Scientist: The target is a thioredoxin domain-containing protein from the Parcubacteria group, possibly just one domain of it, and the binder is a 93-residue minibinder.

Target: MTIMKIIKFTALWCADCIVMRKTWVEISETFPQLEIEEYDFDEHEDVLKNYDVKKVPLTIFLDAEGNEVLRLEGMQNKKDLMEIIEQNLK

Starting binder: GNEKLELILELAPNKSLAELARALKEIIRTTEVDKPRFFSVLIEILEFFAEKSDDRRRRRALRKYIRAFEKMRNNPDVDEEVQILYAEELIDI

Modelled complex:
Amino acid sequence: MTIMKIIKFTALWCADCIVMRKTWVEISETFPQLEIEEYDFDEHEDVLKNYDVKKVPLTIFLDAEGNEVLRLEGMQNKKDLMEIIEQNLK
Amino acid sequence: GNEKLELILELAPNKSLAELARALKEIIRTTEVDKPRFFSVLIEILEFFAEKSDDRRRRRALRKYIRAFEKMRNNPDVDEEVQILYAEELIDI
Repeated sequence: MTIMKIIKFTALWCADCIVMRKTWVEISETFPQLEIEEYDFDEHEDVLKNYDVKKVPLTIFLDAEGNEVLRLEGMQNKKDLMEIIEQNLK
Repeated sequence: GNEKLELILELAPNKSLAELARALKEIIRTTEVDKPRFFSVLIEILEFFAEKSDDRRRRRALRKYIRAFEKMRNNPDVDEEVQILYAEELIDI
């Protein structure tokens, strides 16, 4: 499984999302080739429906063709998330 | 405490949002504050700056935070670390 892109869903009222911001900064610096898109749960109805987004935080991994290959619901600790990314990047 | 939060509201007409946010960070770091009151103070500050702003995009951004903070006032998952992170969000608006 090879990932090329992450889509994450957040909200300003989501405390776990705010706590995770530092983790995402470290990820973007550690994996500069990884494209990371963020969508606000309150603003992107079409994208939310397309990915069946019901709760935040939500992290979706896409392959090079844009297919969803992994979905992580809820708070993720940095080590677990970094391992998943590292194991799935070339 | 809460007395320092009330002082922040008195200073709002004479300070920038970033200056007030930095002061709130320091208050949280040095004293315990009532969490619902912390978010209520943030809402009042943001309403003040939203009403003064001539920039429509800035007003929209400020009101988005107001709505979020209204949801957060009674959220039991909000601790001191989260309060600091929210104050940090406002420094760069």

Where do they meet?

Colleague: The target offers Leu12, Trp13 and Glu43 in loops, Asp40 on a strand, and Ala15, Ile18, Val19, Arg21 and Lys22 in helices. The binder faces them with helices 4 and 5. Every structure and change in binding here is computed, not measured. Each step builds on the best design so far, the template.

Scientist: Does the Lys71→Thr + Glu89→Ile variant hold the target more tightly?

Colleague: Seemingly not; its predicted grip loosens sharply, with no reliable placement. In the template, helix 4's Lys71 lies against target Trp13, and helix 5's Glu89 forms a salt bridge with target Arg21. Threonine is shorter and isoleucine uncharged, so either could be responsible.

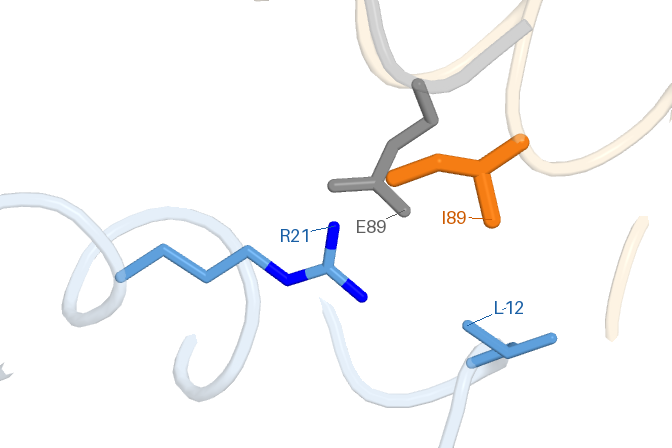
Glu89→Ile near target Leu12 and Arg21, with the old side chain gray, the new one orange and target residues blue. Here and below, any dashes link polar atoms that lie close in one sampled model; a bond that most other predictions lack is treated as absent in the text.

Scientist: Choose one label for Tyr86→Trp: beneficial, detrimental or neutral.

Colleague: Strongly detrimental, as predicted. Tyr86, on helix 5, touches target Leu12 and Ile18 and hydrogen-bonds to Leu12's backbone. Tryptophan is bulkier and lacks the hydroxyl, which may be why the pose becomes uncertain.

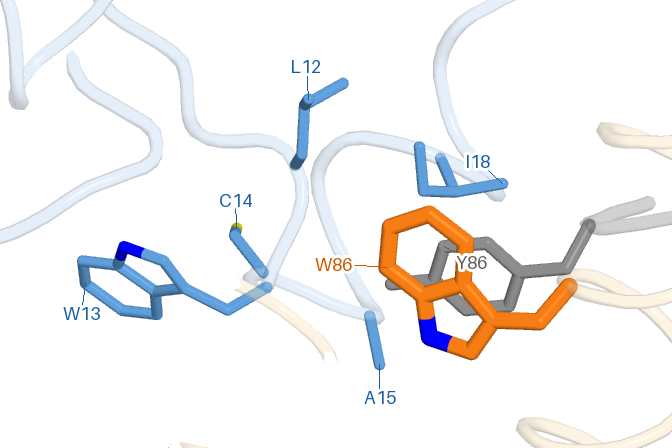
Tyr86→Trp with target Leu12, Trp13, Ala15 and Ile18.

Scientist: Quick check on Lys71→Tyr + Glu89→Asp: gain, loss or wash?

Colleague: A large predicted loss, without a dependable pose. Tyrosine puts a rigid ring where lysine meets target Trp13, while aspartate shortens the acid facing target Arg21. This step can't separate their effects.

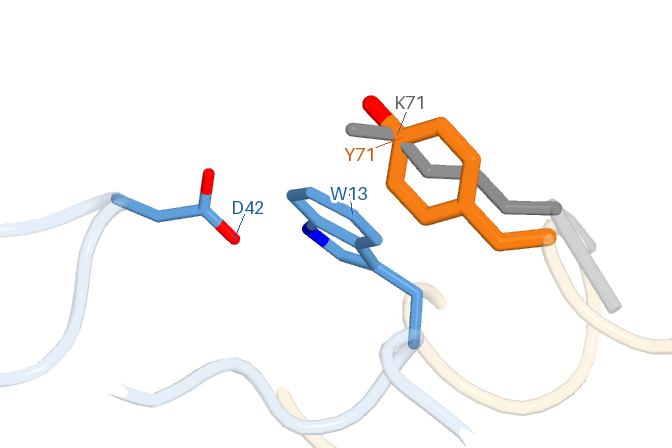
Lys71→Tyr, overlaid on the template's pose, near target Trp13 and Asp42.

Scientist: What's the verdict on Glu89→Lys?

Colleague: Unfavourable, with much weaker predicted binding and no settled placement. A positive charge replaces target Arg21's salt-bridge partner, probably turning attraction into repulsion.

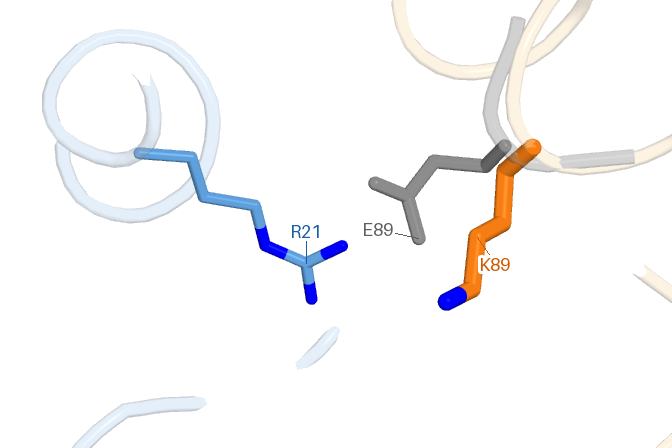
Glu89→Lys, overlaid on the template's pose, beside target Arg21.

Scientist: Does Tyr65→His + Lys71→Asp + Leu85→Ala + Tyr86→Arg reduce affinity?

Colleague: Yes, predicted affinity falls steeply, and the pose is unresolved. Both tyrosines normally touch target Leu12, Lys71 meets target Trp13, and Leu85 covers target Ile18 and Val19. Smaller or more polar replacements plausibly suit that greasy surface poorly, though none is tested alone.

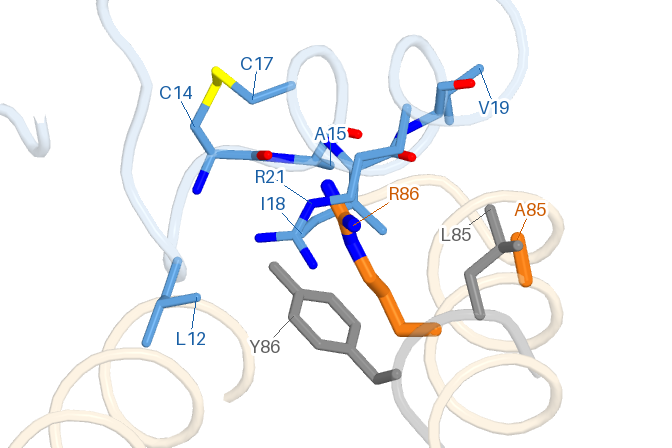
Tyr86→Arg and Leu85→Ala, overlaid on the template's pose, near target Leu12, Ile18 and Val19.

Scientist: Does Ala68→Val + Lys71→Arg + Leu85→Arg + Tyr86→His tighten the hold?

Colleague: Seemingly not; the modelled hold is far weaker, with no trustworthy arrangement. Ala68 nestles against target Leu12 and Trp13, where valine may crowd. The other mutations alter the contact with Trp13, put charge by target Ile18 and remove Tyr86's hydroxyl, so the cause is ambiguous.

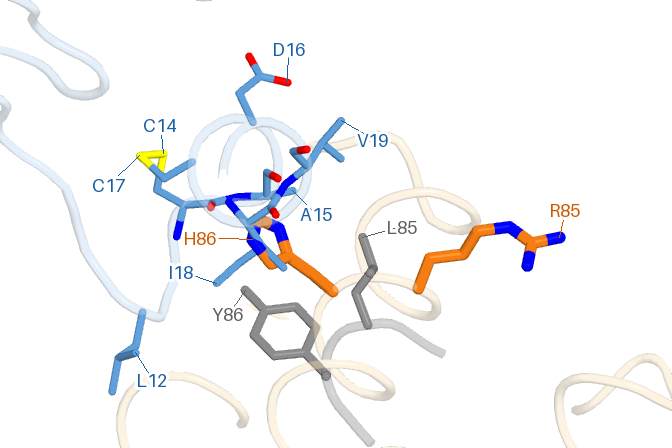
Tyr86→His and Leu85→Arg, overlaid on the template's pose, near target Leu12, Ile18 and Val19.

Scientist: How would you label Lys64→Leu + Tyr65→Trp + Met72→Phe + Glu89→Trp?

Colleague: Heavily detrimental in the prediction, which finds no convincing fit. Helix 4's Lys64 pairs with target Asp40 and Glu43, so losing it and Glu89 removes the starting salt bridges. Larger rings at binder positions 65 and 72 might also crowd target Leu12 and Trp13.

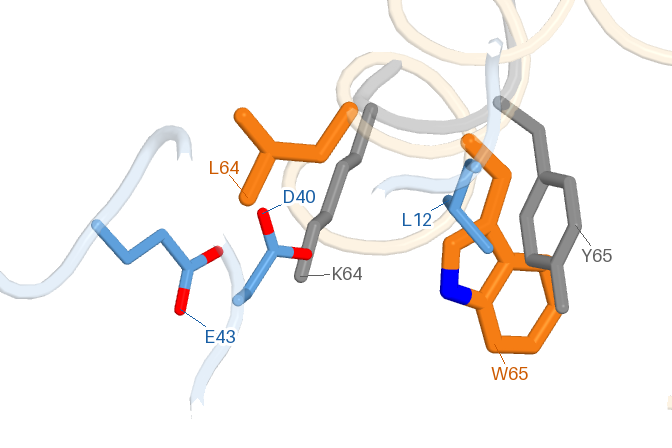
Lys64→Leu and Tyr65→Trp, overlaid on the template's pose, near target Leu12, Asp40 and Glu43.

Scientist: Lys64→Val: gain, loss or wash?

Colleague: A predicted loss, with the placement in doubt. Valine is short and uncharged, so it can't pair with target Asp40 and Glu43. Being hydrophobic near target Leu12 apparently isn't enough.

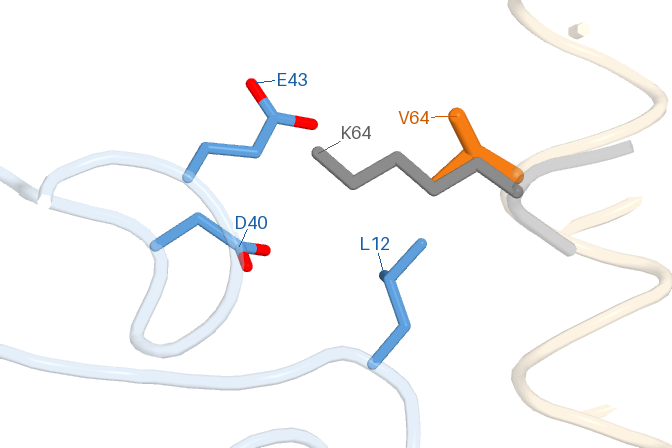
Lys64→Val with target Leu12, Asp40 and Glu43.

Scientist: Your verdict on Glu89→His?

Colleague: Unfavourable: computed binding weakens, and the pose is unsure. Histidine is polar but offers target Arg21 no negative charge, which suggests that the charge itself matters.

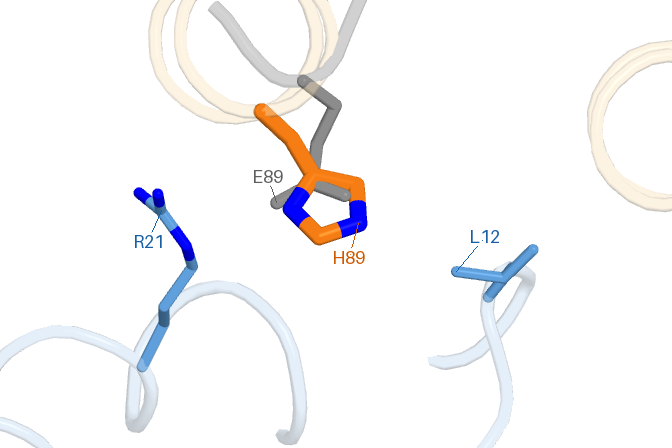
Glu89→His with target Leu12 and Arg21.

Scientist: Does Lys64→Arg reduce affinity?

Colleague: No, predicted affinity increases, and this becomes the template. Arginine keeps the contact with target Leu12 and the bridges to Asp40 and Glu43, and now also rests against Glu43. Its broad charged tip may span the two acids better. Binder Arg60 gains a bridge to Glu43 too.

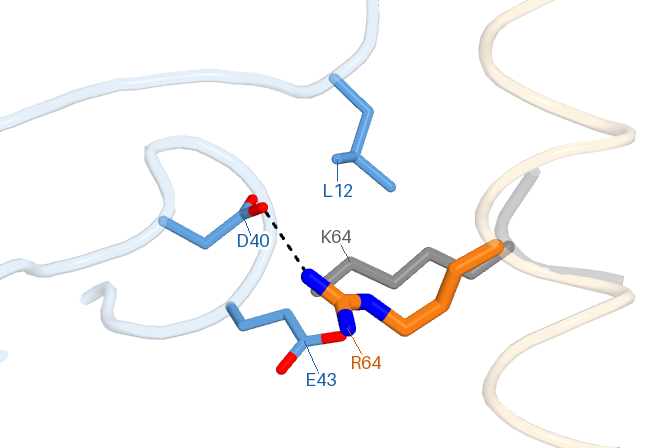
Lys64→Arg with target Leu12, Asp40 and Glu43.

Scientist: Does Arg37→Val + Asp54→Lys + Leu85→Ser + Glu89→Asp grip more tightly?

Colleague: Yes, the predicted grip tightens, and all four carry forward. Asp89 keeps the bridge to target Arg21, so aspartate can serve there. Ser85 gives up leucine's cover of target Ile18 and Val19, only grazing Ile18 and Arg21. Binder Val82 picks up Ile18, while Tyr86 loses its contact and backbone hydrogen bond with target Ala15. Binder positions 37, on helix 3, and 54, in a loop, make no lasting contact before or after. These shifts don't clearly explain the gain.

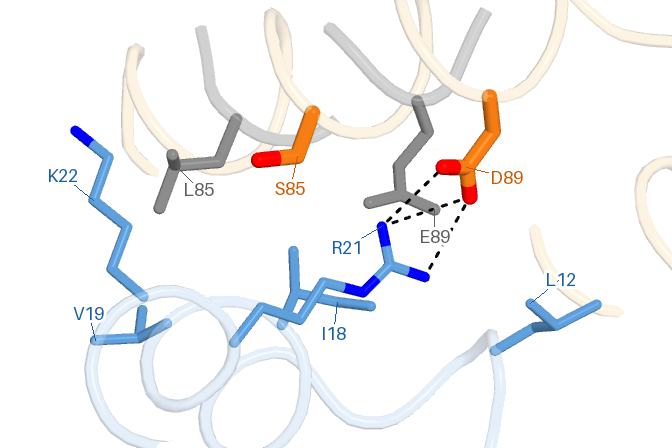
Leu85→Ser and Glu89→Asp with target Ile18, Val19 and Arg21.

Scientist: Which label fits Arg64→Trp + Asn75→Asp + Ser85→Asn + Asp89→Leu?

Colleague: Detrimental, by a wide predicted margin, with no credible pose. The binder loses the charges that pair with target Asp40, Glu43 and Arg21, a likely cause. Its loop residue Asn75 has no stable contact to lose, and Ser85 only slight ones.

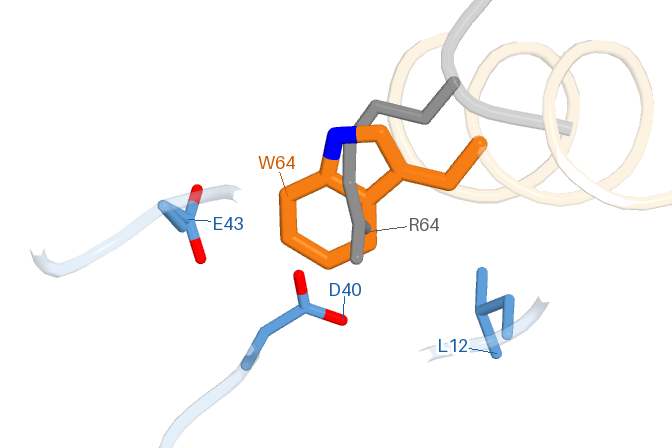
Arg64→Trp with target Leu12, Asp40 and Glu43.

Scientist: Is Lys71→Ile + Glu81→Gly a gain, a loss or a wash?

Colleague: A large computed loss, leaving the placement unclear. Branched isoleucine may not lie along target Trp13 as lysine does. Glu81 only brushes target Val19 and Lys22, but glycine could destabilise helix 5. Either might be to blame.

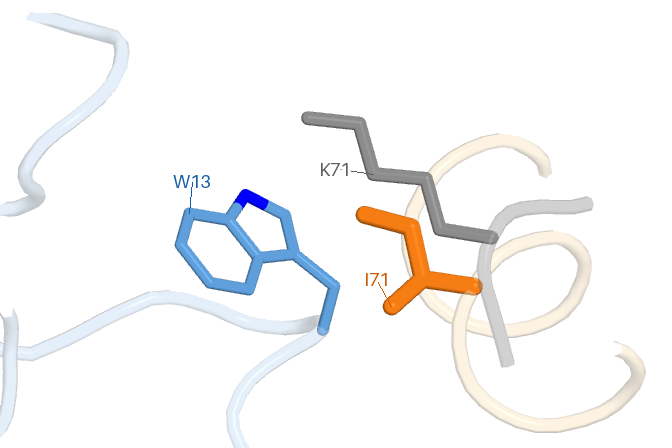
Lys71→Ile, overlaid on the template's pose, beside target Trp13.

Scientist: What's the verdict on Arg60→His + Asp79→Pro?

Colleague: Favourable: predicted binding improves, giving a new template. By now neither Arg60, on helix 4, nor Asp79, in a loop, contacts the target consistently. His60 skims target Glu43, Pro79 skims target Ala15 and Val19, and binder Val82 gains contact with Ala15. Proline might stiffen the loop before helix 5, but neither mutation can be credited alone.

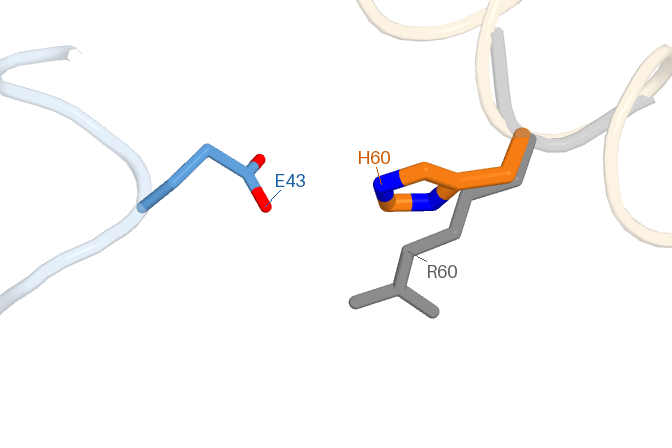
Arg60→His beside target Glu43.

Scientist: Does Arg59→Lys lower affinity?

Colleague: No, predicted affinity stays about level, so the template stands. Neither side chain at this helix 4 position holds a contact with the target. Binder Met72 loses touch with target Ala15, at little apparent cost.

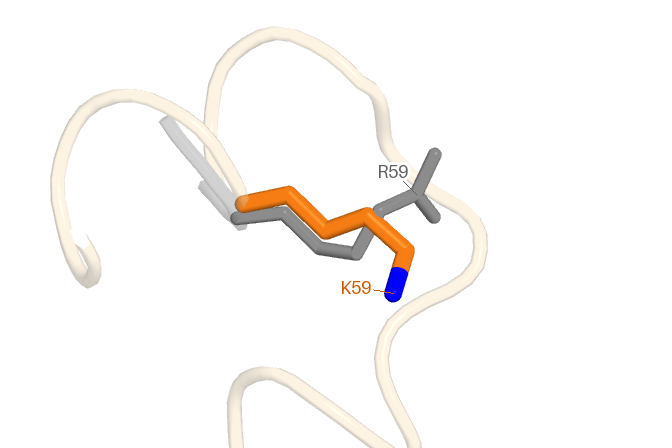
Arg59→Lys, with no target residue close enough to draw.

Scientist: Does Tyr65→Phe + Ala68→Ser + Met72→Val + Asp89→Glu hold more tightly?

Colleague: Seemingly not; the predicted hold is much looser and the pose unreliable. Glutamate bridges target Arg21 in earlier templates, so suspicion leans toward helix 4. There Tyr65 loses its hydroxyl, Ala68 turns polar beside target Leu12 and Trp13, and valine may fall short of Met72's contacts with target Trp13 and Ala15.

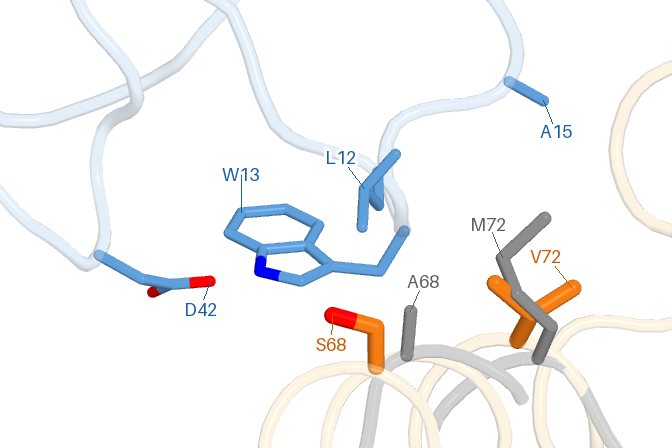
Ala68→Ser and Met72→Val with target Leu12, Trp13 and Ala15.

Scientist: Which design comes out best?

Colleague: The template carrying Arg37→Val + Asp54→Lys + Arg60→His + Lys64→Arg + Asp79→Pro + Leu85→Ser + Glu89→Asp. It is predicted to bind far better than the start, with a confidently modelled interface.

Final binder: GNEKLELILELAPNKSLAELARALKEIIRTTEVDKPVFFSVLIEILEFFAEKSKDRRRRHALRRYIRAFEKMRNNPDVPEEVQISYAEDLIDI

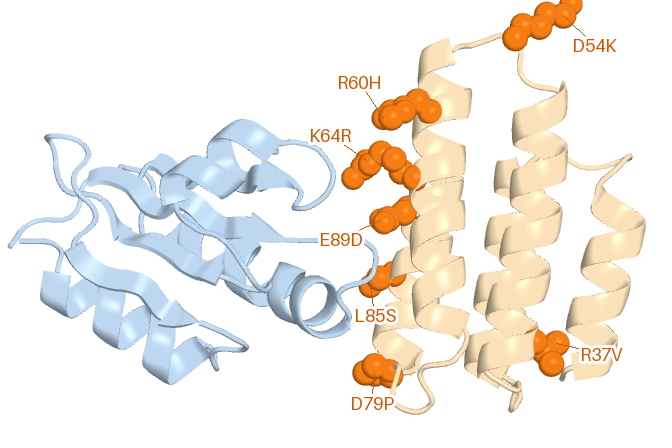
The final complex, with the target pale blue, the binder pale orange and side chains that differ from the start as orange spheres.

Scientist: So what does this target want from a binder?

Colleague: The predictions favour a hydrophobic patch flanked by matched charges. Binder position 64 wants a long positive side chain, preferably arginine, for target Asp40 and Glu43. Position 89 wants an acid for target Arg21. Tyr86 supplies a ring against target Leu12 and Ile18 and a hydrogen bond to Leu12's backbone.

Binder Tyr65, Ala68, Lys71 and Met72 cover target Leu12 and Trp13, and Val82 meets target Ala15 and Ile18. Changes to those first four appear only in combinations, all unfavourable, so keeping them is prudent, though their individual importance is unproven. Position 85 can accept a small polar residue, at least alongside its companion mutations. Avoid removing the charge at 64, neutralising or reversing it at 89, or replacing Tyr86 with tryptophan.